Target, the SoxXA-binding protein from Gammaproteobacteria: MKKLIPIIGLSLMLTGLAQASDDALKAAYESELQETQAAVEKAASVGGEWRDIRWKKSKKKFLPNAIKAAKAGDYVKALNLLDIAKFQAIAGYKQAMAQKNAGPRF

Starting binder, a nanobody of 118 residues: EVQLVESGGGVVQPGRSLRLSCAASGFIFENSNMHWVRQAPGKGLEWIGNIDLGGDTIYNPSLKSLVTISRDDSTNTLYLQMNSLRAEDTAIYYCARKRLGSPDSVYWGKGTLVTVSS

A model of the two together, with the target as the first chain:
Amino acid sequence: MKKLIPIIGLSLMLTGLAQASDDALKAAYESELQETQAAVEKAASVGGEWRDIRWKKSKKKFLPNAIKAAKAGDYVKALNLLDIAKFQAIAGYKQAMAQKNAGPRF
Amino acid sequence: EVQLVESGGGVVQPGRSLRLSCAASGFIFENSNMHWVRQAPGKGLEWIGNIDLGGDTIYNPSLKSLVTISRDDSTNTLYLQMNSLRAEDTAIYYCARKRLGSPDSVYWGKGTLVTVSS
Repeated sequence: MKKLIPIIGLSLMLTGLAQASDDALKAAYESELQETQAAVEKAASVGGEWRDIRWKKSKKKFLPNAIKAAKAGDYVKALNLLDIAKFQAIAGYKQAMAQKNAGPRF
Repeated sequence: EVQLVESGGGVVQPGRSLRLSCAASGFIFENSNMHWVRQAPGKGLEWIGNIDLGGDTIYNPSLKSLVTISRDDSTNTLYLQMNSLRAEDTAIYYCARKRLGSPDSVYWGKGTLVTVSS
């Protein structure tokens, strides 16, 4: 495998036994989950949470589905879904703050 | 310094296809998840999709049939292929990545303008 697991505060998880690799991925998931949940709550507090992050009627529900993937042991999938959720929370927060102050025009 | 430079924008006729590029530097591109976002005039940001380090993509459902995201790790380049362009696809297109180690930051490119005009 040429590609590295996303480095989230951890350097080089290139090799290791399957169990050691899972432990490193689980630790990365747990750290990224906490950061993602904080970003989502921050976006929600200003009305900037986009629907696909966790809204119950969305078919994407990136944050709940990341948690589900991790419970199934698929930390690679979980980390990818957390990346999307966190990205959207950060973008949604900035969009909401811009609209609150400047209004929707170019 | 992290830099993301989009290119390939311009004026195109409706119905045509266009491929945008994002040249990346200042980070290990092959270890990064990358995103495309656009903003049409007078509208908010619209997430297009992502590509992870393994090449797997997830798209905005409303755009899934119109776009393809790909990456070339040997040239540190992210691509957005857009097909059957229409006037509503007129927008500034940005590539982006989350800043590692900063919970509230995203590195954004400067954007490239695509104008779809007959």

The site was mostly helical and centred on target residues N80 to Q95. Target F87 lay among binder H35, V37, W47, A96, K98, V106 and W108. Nearby, target D83 made hydrogen bonds with binder N33 and H35 and a salt bridge with binder K98. Numbering runs sequentially along each chain and follows no antibody scheme.

All structures and outcomes were computed rather than measured, with each effect drawn from a comparison of predicted interfaces.

## Mutant 1

As a result of Y59->W + S105->F, much predicted affinity was lost. Binder Y59 and S105 had only grazed target K60 and I90, respectively. The mutant could not be placed reliably, so crowding by the larger rings was only a possibility.

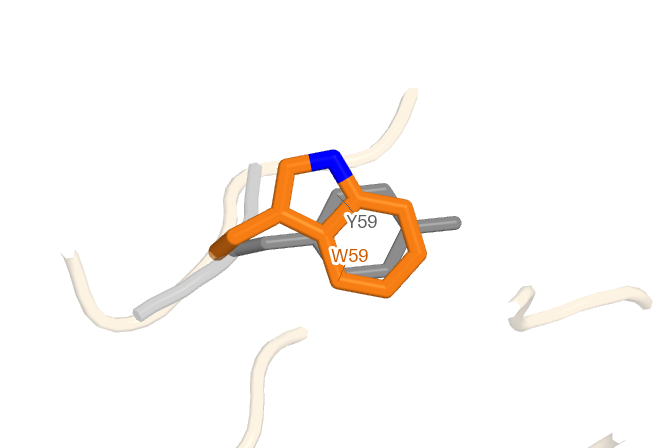
Y59->W overlaid on the earlier pose, with the old side chain gray, the new one orange and no target residue (blue elsewhere) near enough to draw. Throughout, dashed lines are the polar contacts of just the one model drawn; only those that persist from model to model count as bonds in the text.

## Mutant 2

Had the binder taken on N50->Q + P103->L + S105->H, the expected result would have been essentially no change in binding. Binder N50 had hydrogen-bonded to target N80; in a shifted pose, the longer Q50 bonded to that residue's backbone and to target D83. Binder positions 103 and 105 stayed peripheral.

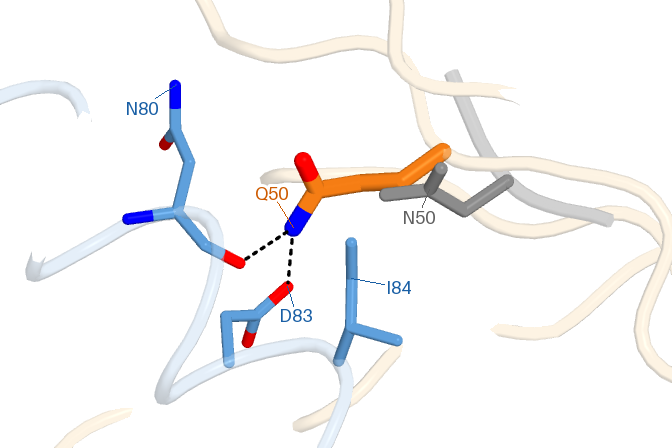
N50->Q beside target N80, D83 and I84.

## Mutant 3

For the N33->Y + S105->I mutant, predicted binding improved, and it became the running best. Binder Y33 lost the asparagine's hydrogen bond to target D83 but still lay against it, while binder N50 gained a bond to that aspartate and binder I58 reached target L81. Binder I105 had no lasting contact, making the ring the likelier contributor, though neither edit was tested alone.

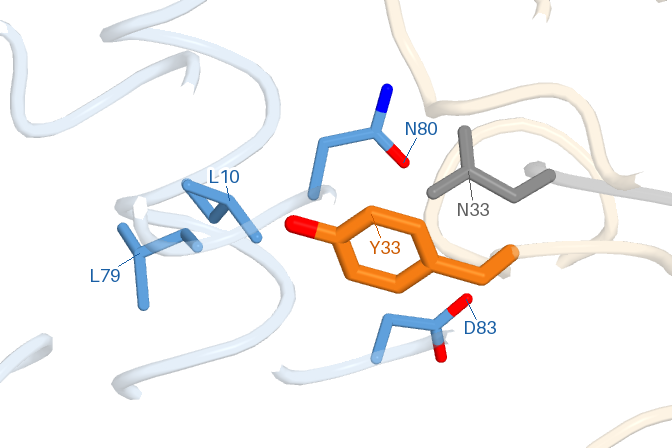
N33->Y with target L79, N80 and D83.

## Mutant 4

With Y33->N + L53->F, the binder was predicted to bind less tightly. Binder N33 recovered its hydrogen bond to target D83, and binder F53 met target L14. However, the pose moved, costing binder H35 and N50 contacts with target D83, and binder D52 its contact with target N80. This fitted a preference for a larger residue at 33, although F53 could also have been responsible.

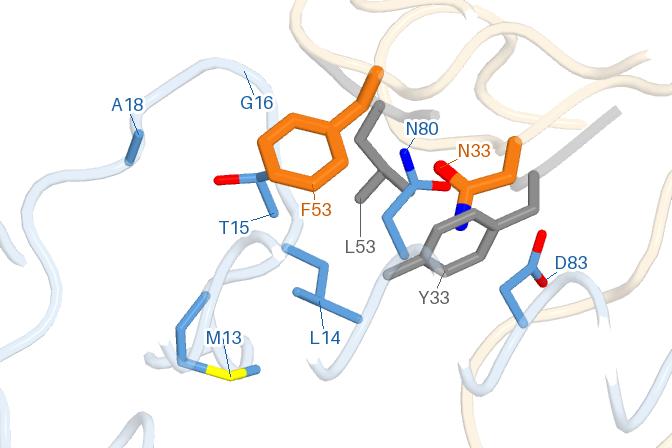
Y33->N + L53->F with target L14, N80 and D83.

## Mutant 5

As a result of N31->D + R99->A + L100->D, modelled affinity was gained, and all three edits were carried forward. Binder residue 31 moved from target I7 to P6, residue 100 let go of target I7, and residue 99 had no stable contact either way. Binder G101 gained a backbone hydrogen bond to target K86. More negative loops may have suited the nearby target lysines K3 and K86.

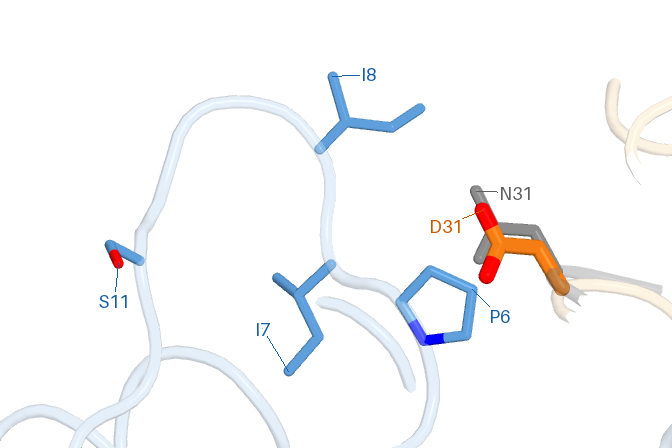
N31->D near target P6, I7 and I8.

## Mutant 6

Adopting D31->N + K98->N + A99->R would have meant a large loss of predicted binding. Binder K98 had formed salt bridges with target E32 and D83 and lain along K86, F87 and I90. No dependable pose emerged, and losing the lysine could not be separated from the two reversions.

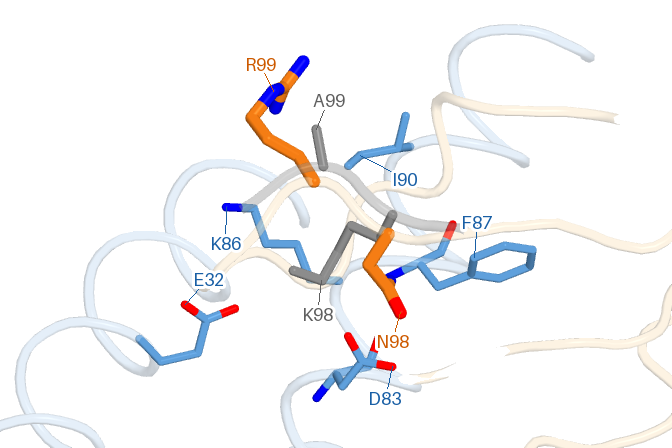
K98->N + A99->R on the earlier pose, with target E32, D83 and K86.

## Mutant 7

For the D31->E + A96->I mutant, computed binding deteriorated sharply. Binder D31 had rested on target P6, and binder A96 on target F87. A branched isoleucine may not have fitted beside that enclosed ring, but the complex was too uncertain to show it.

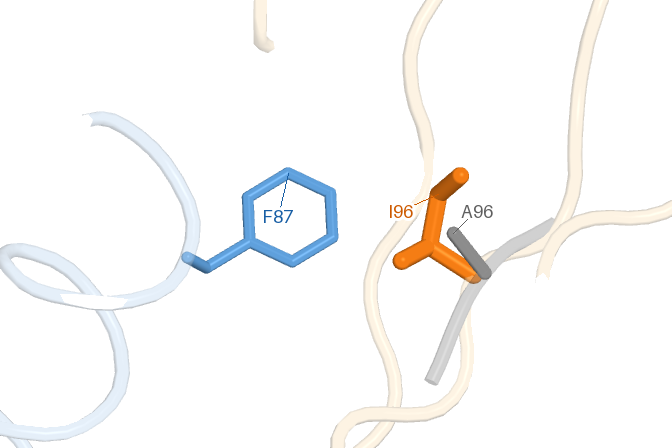
A96->I on the earlier pose, beside target F87.

## Mutant 8

With H35->F + I105->F, the modelled binder appeared to bind far less tightly and had no clear placement. Binder H35 had hydrogen-bonded to target D83 while touching I84 and F87, whereas binder I105 only brushed target I90. Phenylalanine cannot make that bond, a plausible reason for the loss.

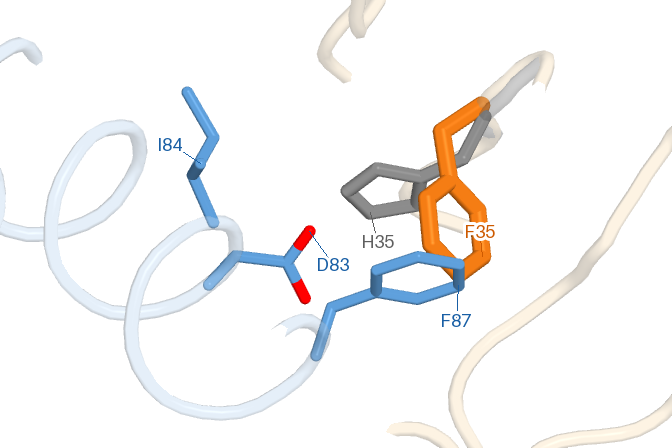
H35->F on the earlier pose, with target D83, I84 and F87.

## Mutant 9

As a result of E30->D + I105->L, predicted affinity fell steeply. Binder E30 had formed a salt bridge with target K3, which a shorter aspartate might miss, and binder I105 had made little contact. With no trustworthy pose, so large an effect from conservative edits remained unexplained.

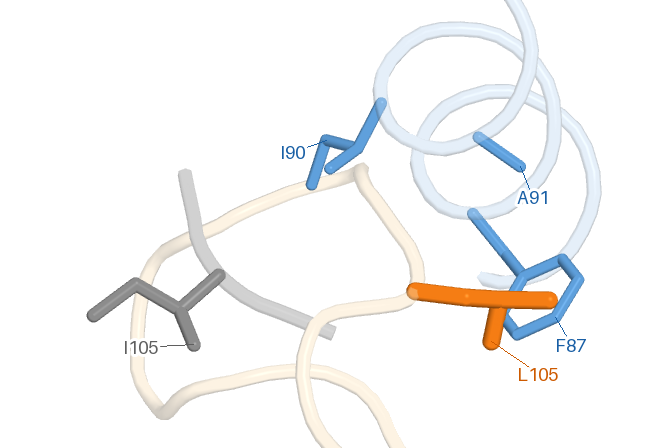
I105->L on the earlier pose, near target F87, I90 and A91.

## Mutant 10

Had the binder taken on E30->D + K98->W + D104->L, a severe loss of binding would have been expected. Tryptophan put an uncharged bulky ring where binder K98 had paired with target E32 and D83. The other edits altered the partners of target K3 and I90, and the uncertain pose left the cause open.

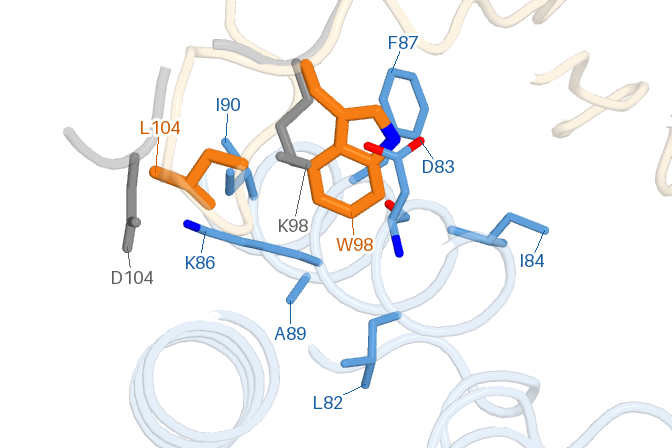
K98->W + D104->L on the earlier pose, with target D83, K86, F87 and I90.

## Mutant 11

For the Y33->F + K98->N + I105->S mutant, modelled binding improved, giving a new running best. Binder F33 kept the tyrosine's contacts with target N80 and D83 and added the hydrophobic L79. Binder N98 traded salt bridges for hydrogen bonds to the side chain and backbone of target D83, and removed a positive charge from beside target K86. Binder residue 105 remained marginal.

As the pose shifted, binder D52, S102 and P103 engaged target N80, K86 and E35, respectively, while binder D31, G101 and D104 each gave up a contact. K98->N had also appeared in mutant 6, so any benefit from it probably depended on the surrounding residues.

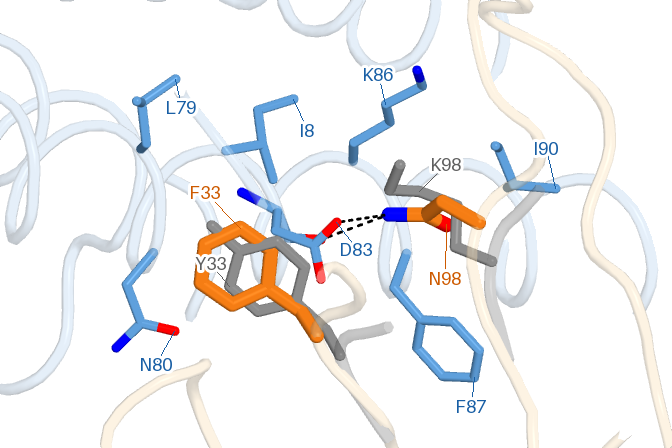
Y33->F + K98->N with target L79, N80, D83, K86 and F87.

## Mutant 12

With H35->M + N98->R, the binder was computed to bind much less tightly, without a credible pose. Both original residues had hydrogen-bonded to target D83. Methionine offers no equivalent donor, and arginine may have brought excess bulk and positive charge next to target K86.

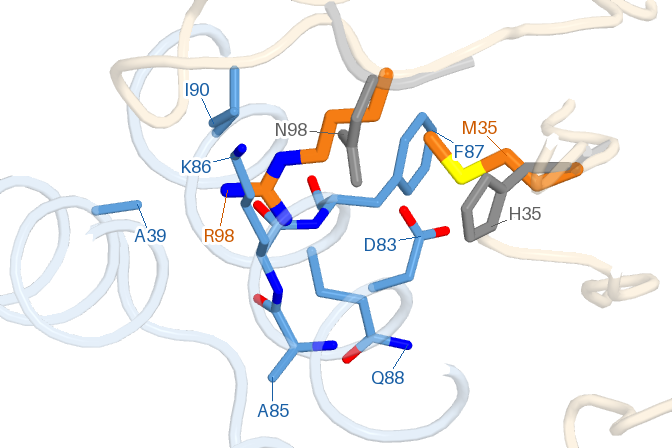
H35->M + N98->R on the earlier pose, with target D83, K86 and F87.

## Mutant 13

As a result of D100->Y + P103->M, predicted affinity was neither gained nor lost. Binder M103 extended the proline's contact with target E35 to A38 and A39, while binder Y100 only skimmed the target. Binder G101 gained a backbone bond to target E35, but binder W108 left target A91, perhaps offsetting the gains. The edits were not kept.

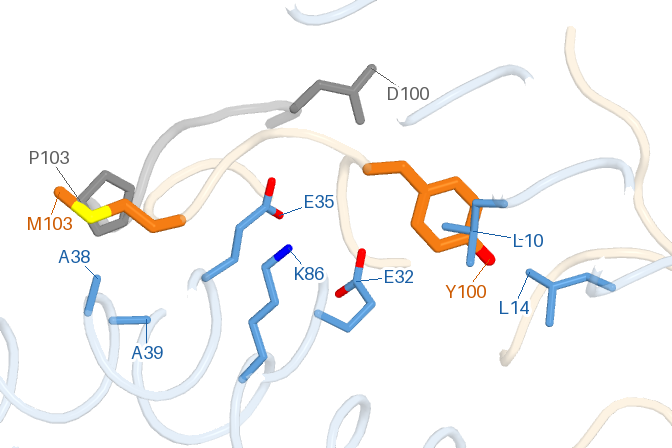
D100->Y + P103->M with target E32, E35, A38 and A39.

## Mutant 14

Taking on F33->R + Y59->L + D104->E would have left expected binding about the same. Binder R33 covered target L79, N80 and D83 as the ring had, suggesting that size mattered more than aromaticity. Binder L59 stayed at the fringe, and E104 lost the aspartate's salt bridge to target K42.

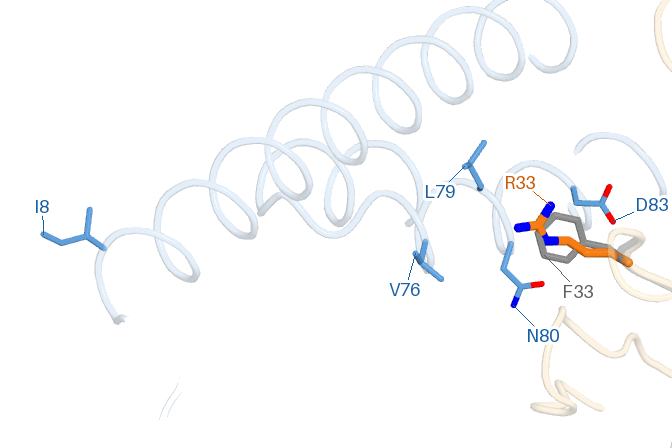
F33->R against target L79, N80 and D83.

## Mutant 15

For the N50->S + N98->Y mutant, predicted binding deteriorated greatly. Binder N50 and N98 had hydrogen-bonded to target N80 and D83, respectively. Serine may have been too short and tyrosine too large to preserve those bonds, though no reliable pose confirmed this.

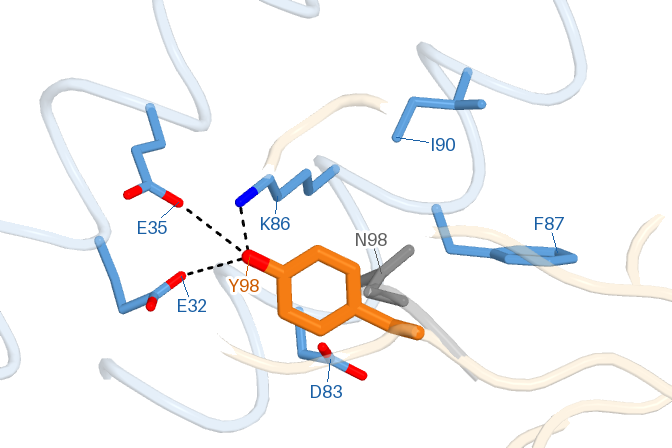
N98->Y among target D83, K86, F87 and I90.

## Mutant 16

With D31->F + T57->A + D100->L, the modelled binder appeared to bind about as tightly, and the running best stood. Binder F31 and L100 found contacts with target M13 and E32, while position 57 stayed clear. The shifted pose added other contacts but lost some with target L79, K86 and K42, apparently an even trade.

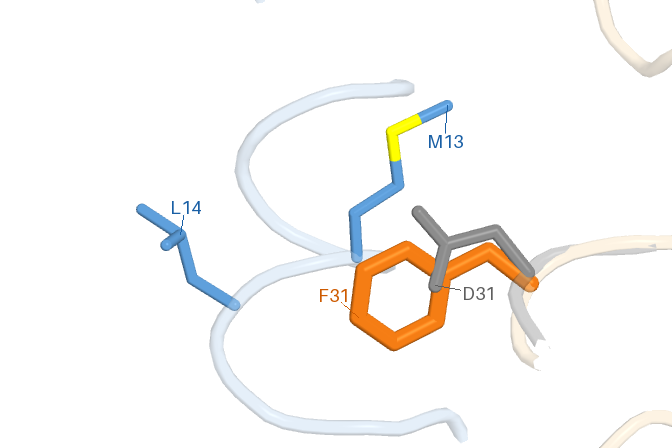
D31->F near target M13 and L14, with the old binder overlaid on the new pose.

## Mutant 17

As a result of I58->L + S102->T + S105->A, a great deal of computed affinity was lost. Binder L58 still met target I84 but no longer F62, and binder T102 lacked the serine's backbone hydrogen bond to target K86. Binder residue 105 hardly touched the target either way, so altered branching at 58 or 102 seemed the likelier cause.

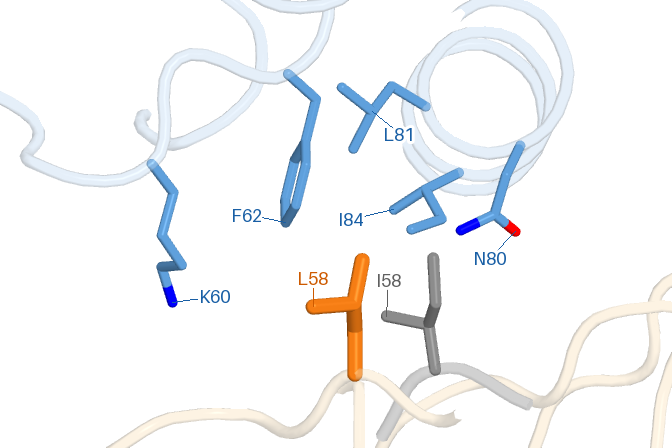
I58->L with target F62, L81 and I84.

## Mutant 18

Had the binder taken on F33->Y + P103->L + S105->I, the predicted result would have been a heavy loss of binding. Binder F33 had covered target L79, N80 and D83, and binder P103 had met target E35; the mutant's placement was unresolved. Each new residue had been tolerated in an earlier background, and the contacts did not explain this result.

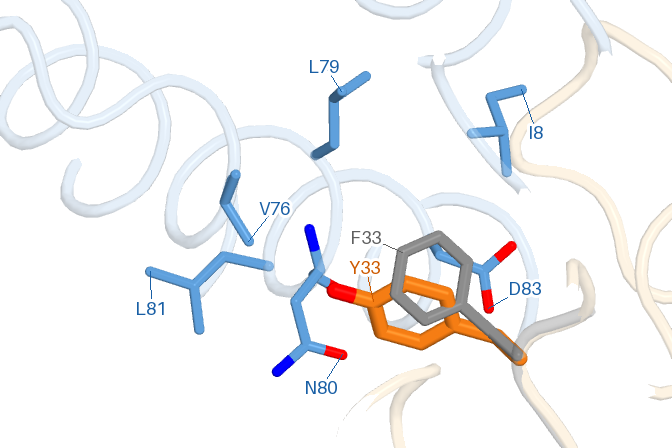
F33->Y on the earlier pose, with target L79, N80 and D83.

## The best design and the target's preferences

Mutant 11 was the best overall, with a confidently modelled interface and far better predicted binding than the start, from which it differed by N31->D + N33->F + K98->N + R99->A + L100->D.

Its sequence: EVQLVESGGGVVQPGRSLRLSCAASGFIFEDSFMHWVRQAPGKGLEWIGNIDLGGDTIYNPSLKSLVTISRDDSTNTLYLQMNSLRAEDTAIYYCARNADGSPDSVYWGKGTLVTVSS

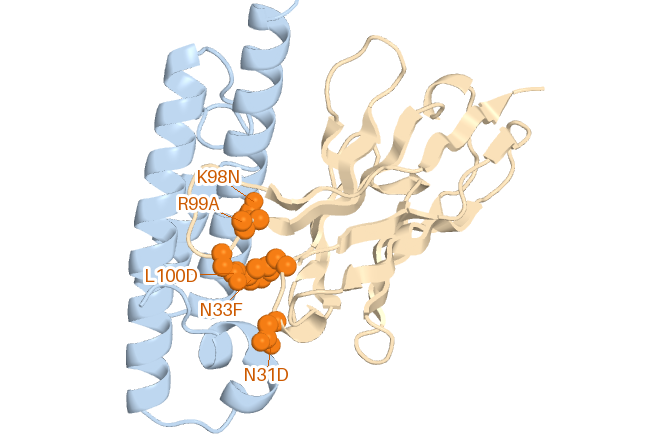
The final complex, with the target pale blue, the binder pale orange and side chains that differ from the start as orange spheres.

The predictions favored a largely hydrophobic enclosure for target F87, including binder V37, W47, V106, W108 and a small A96. Binder I58 bridged target F62 and I84, and binder L45 met target W50 and Q95. Of these binder positions, only 58 and 96 were varied.

Around target N80 and D83, they favored hydrogen-bond donors on the binder: histidine at 35 and asparagine at 50 and 98, with a large side chain such as phenylalanine at 33. Binder N98 did well alongside F33, D31, A99 and D100, so that set is best kept together, along with S102 and P103 facing target K86 and E35.

The predictions argued against replacing binder H35, enlarging A96, putting an aromatic residue or arginine at 98, or assuming that conservative swaps at 30, 58 and 102 were safe, although each warning came from combined edits. Extra hydrophobic contact at the rim, from binder 31, 100 or 103, brought no net predicted gain.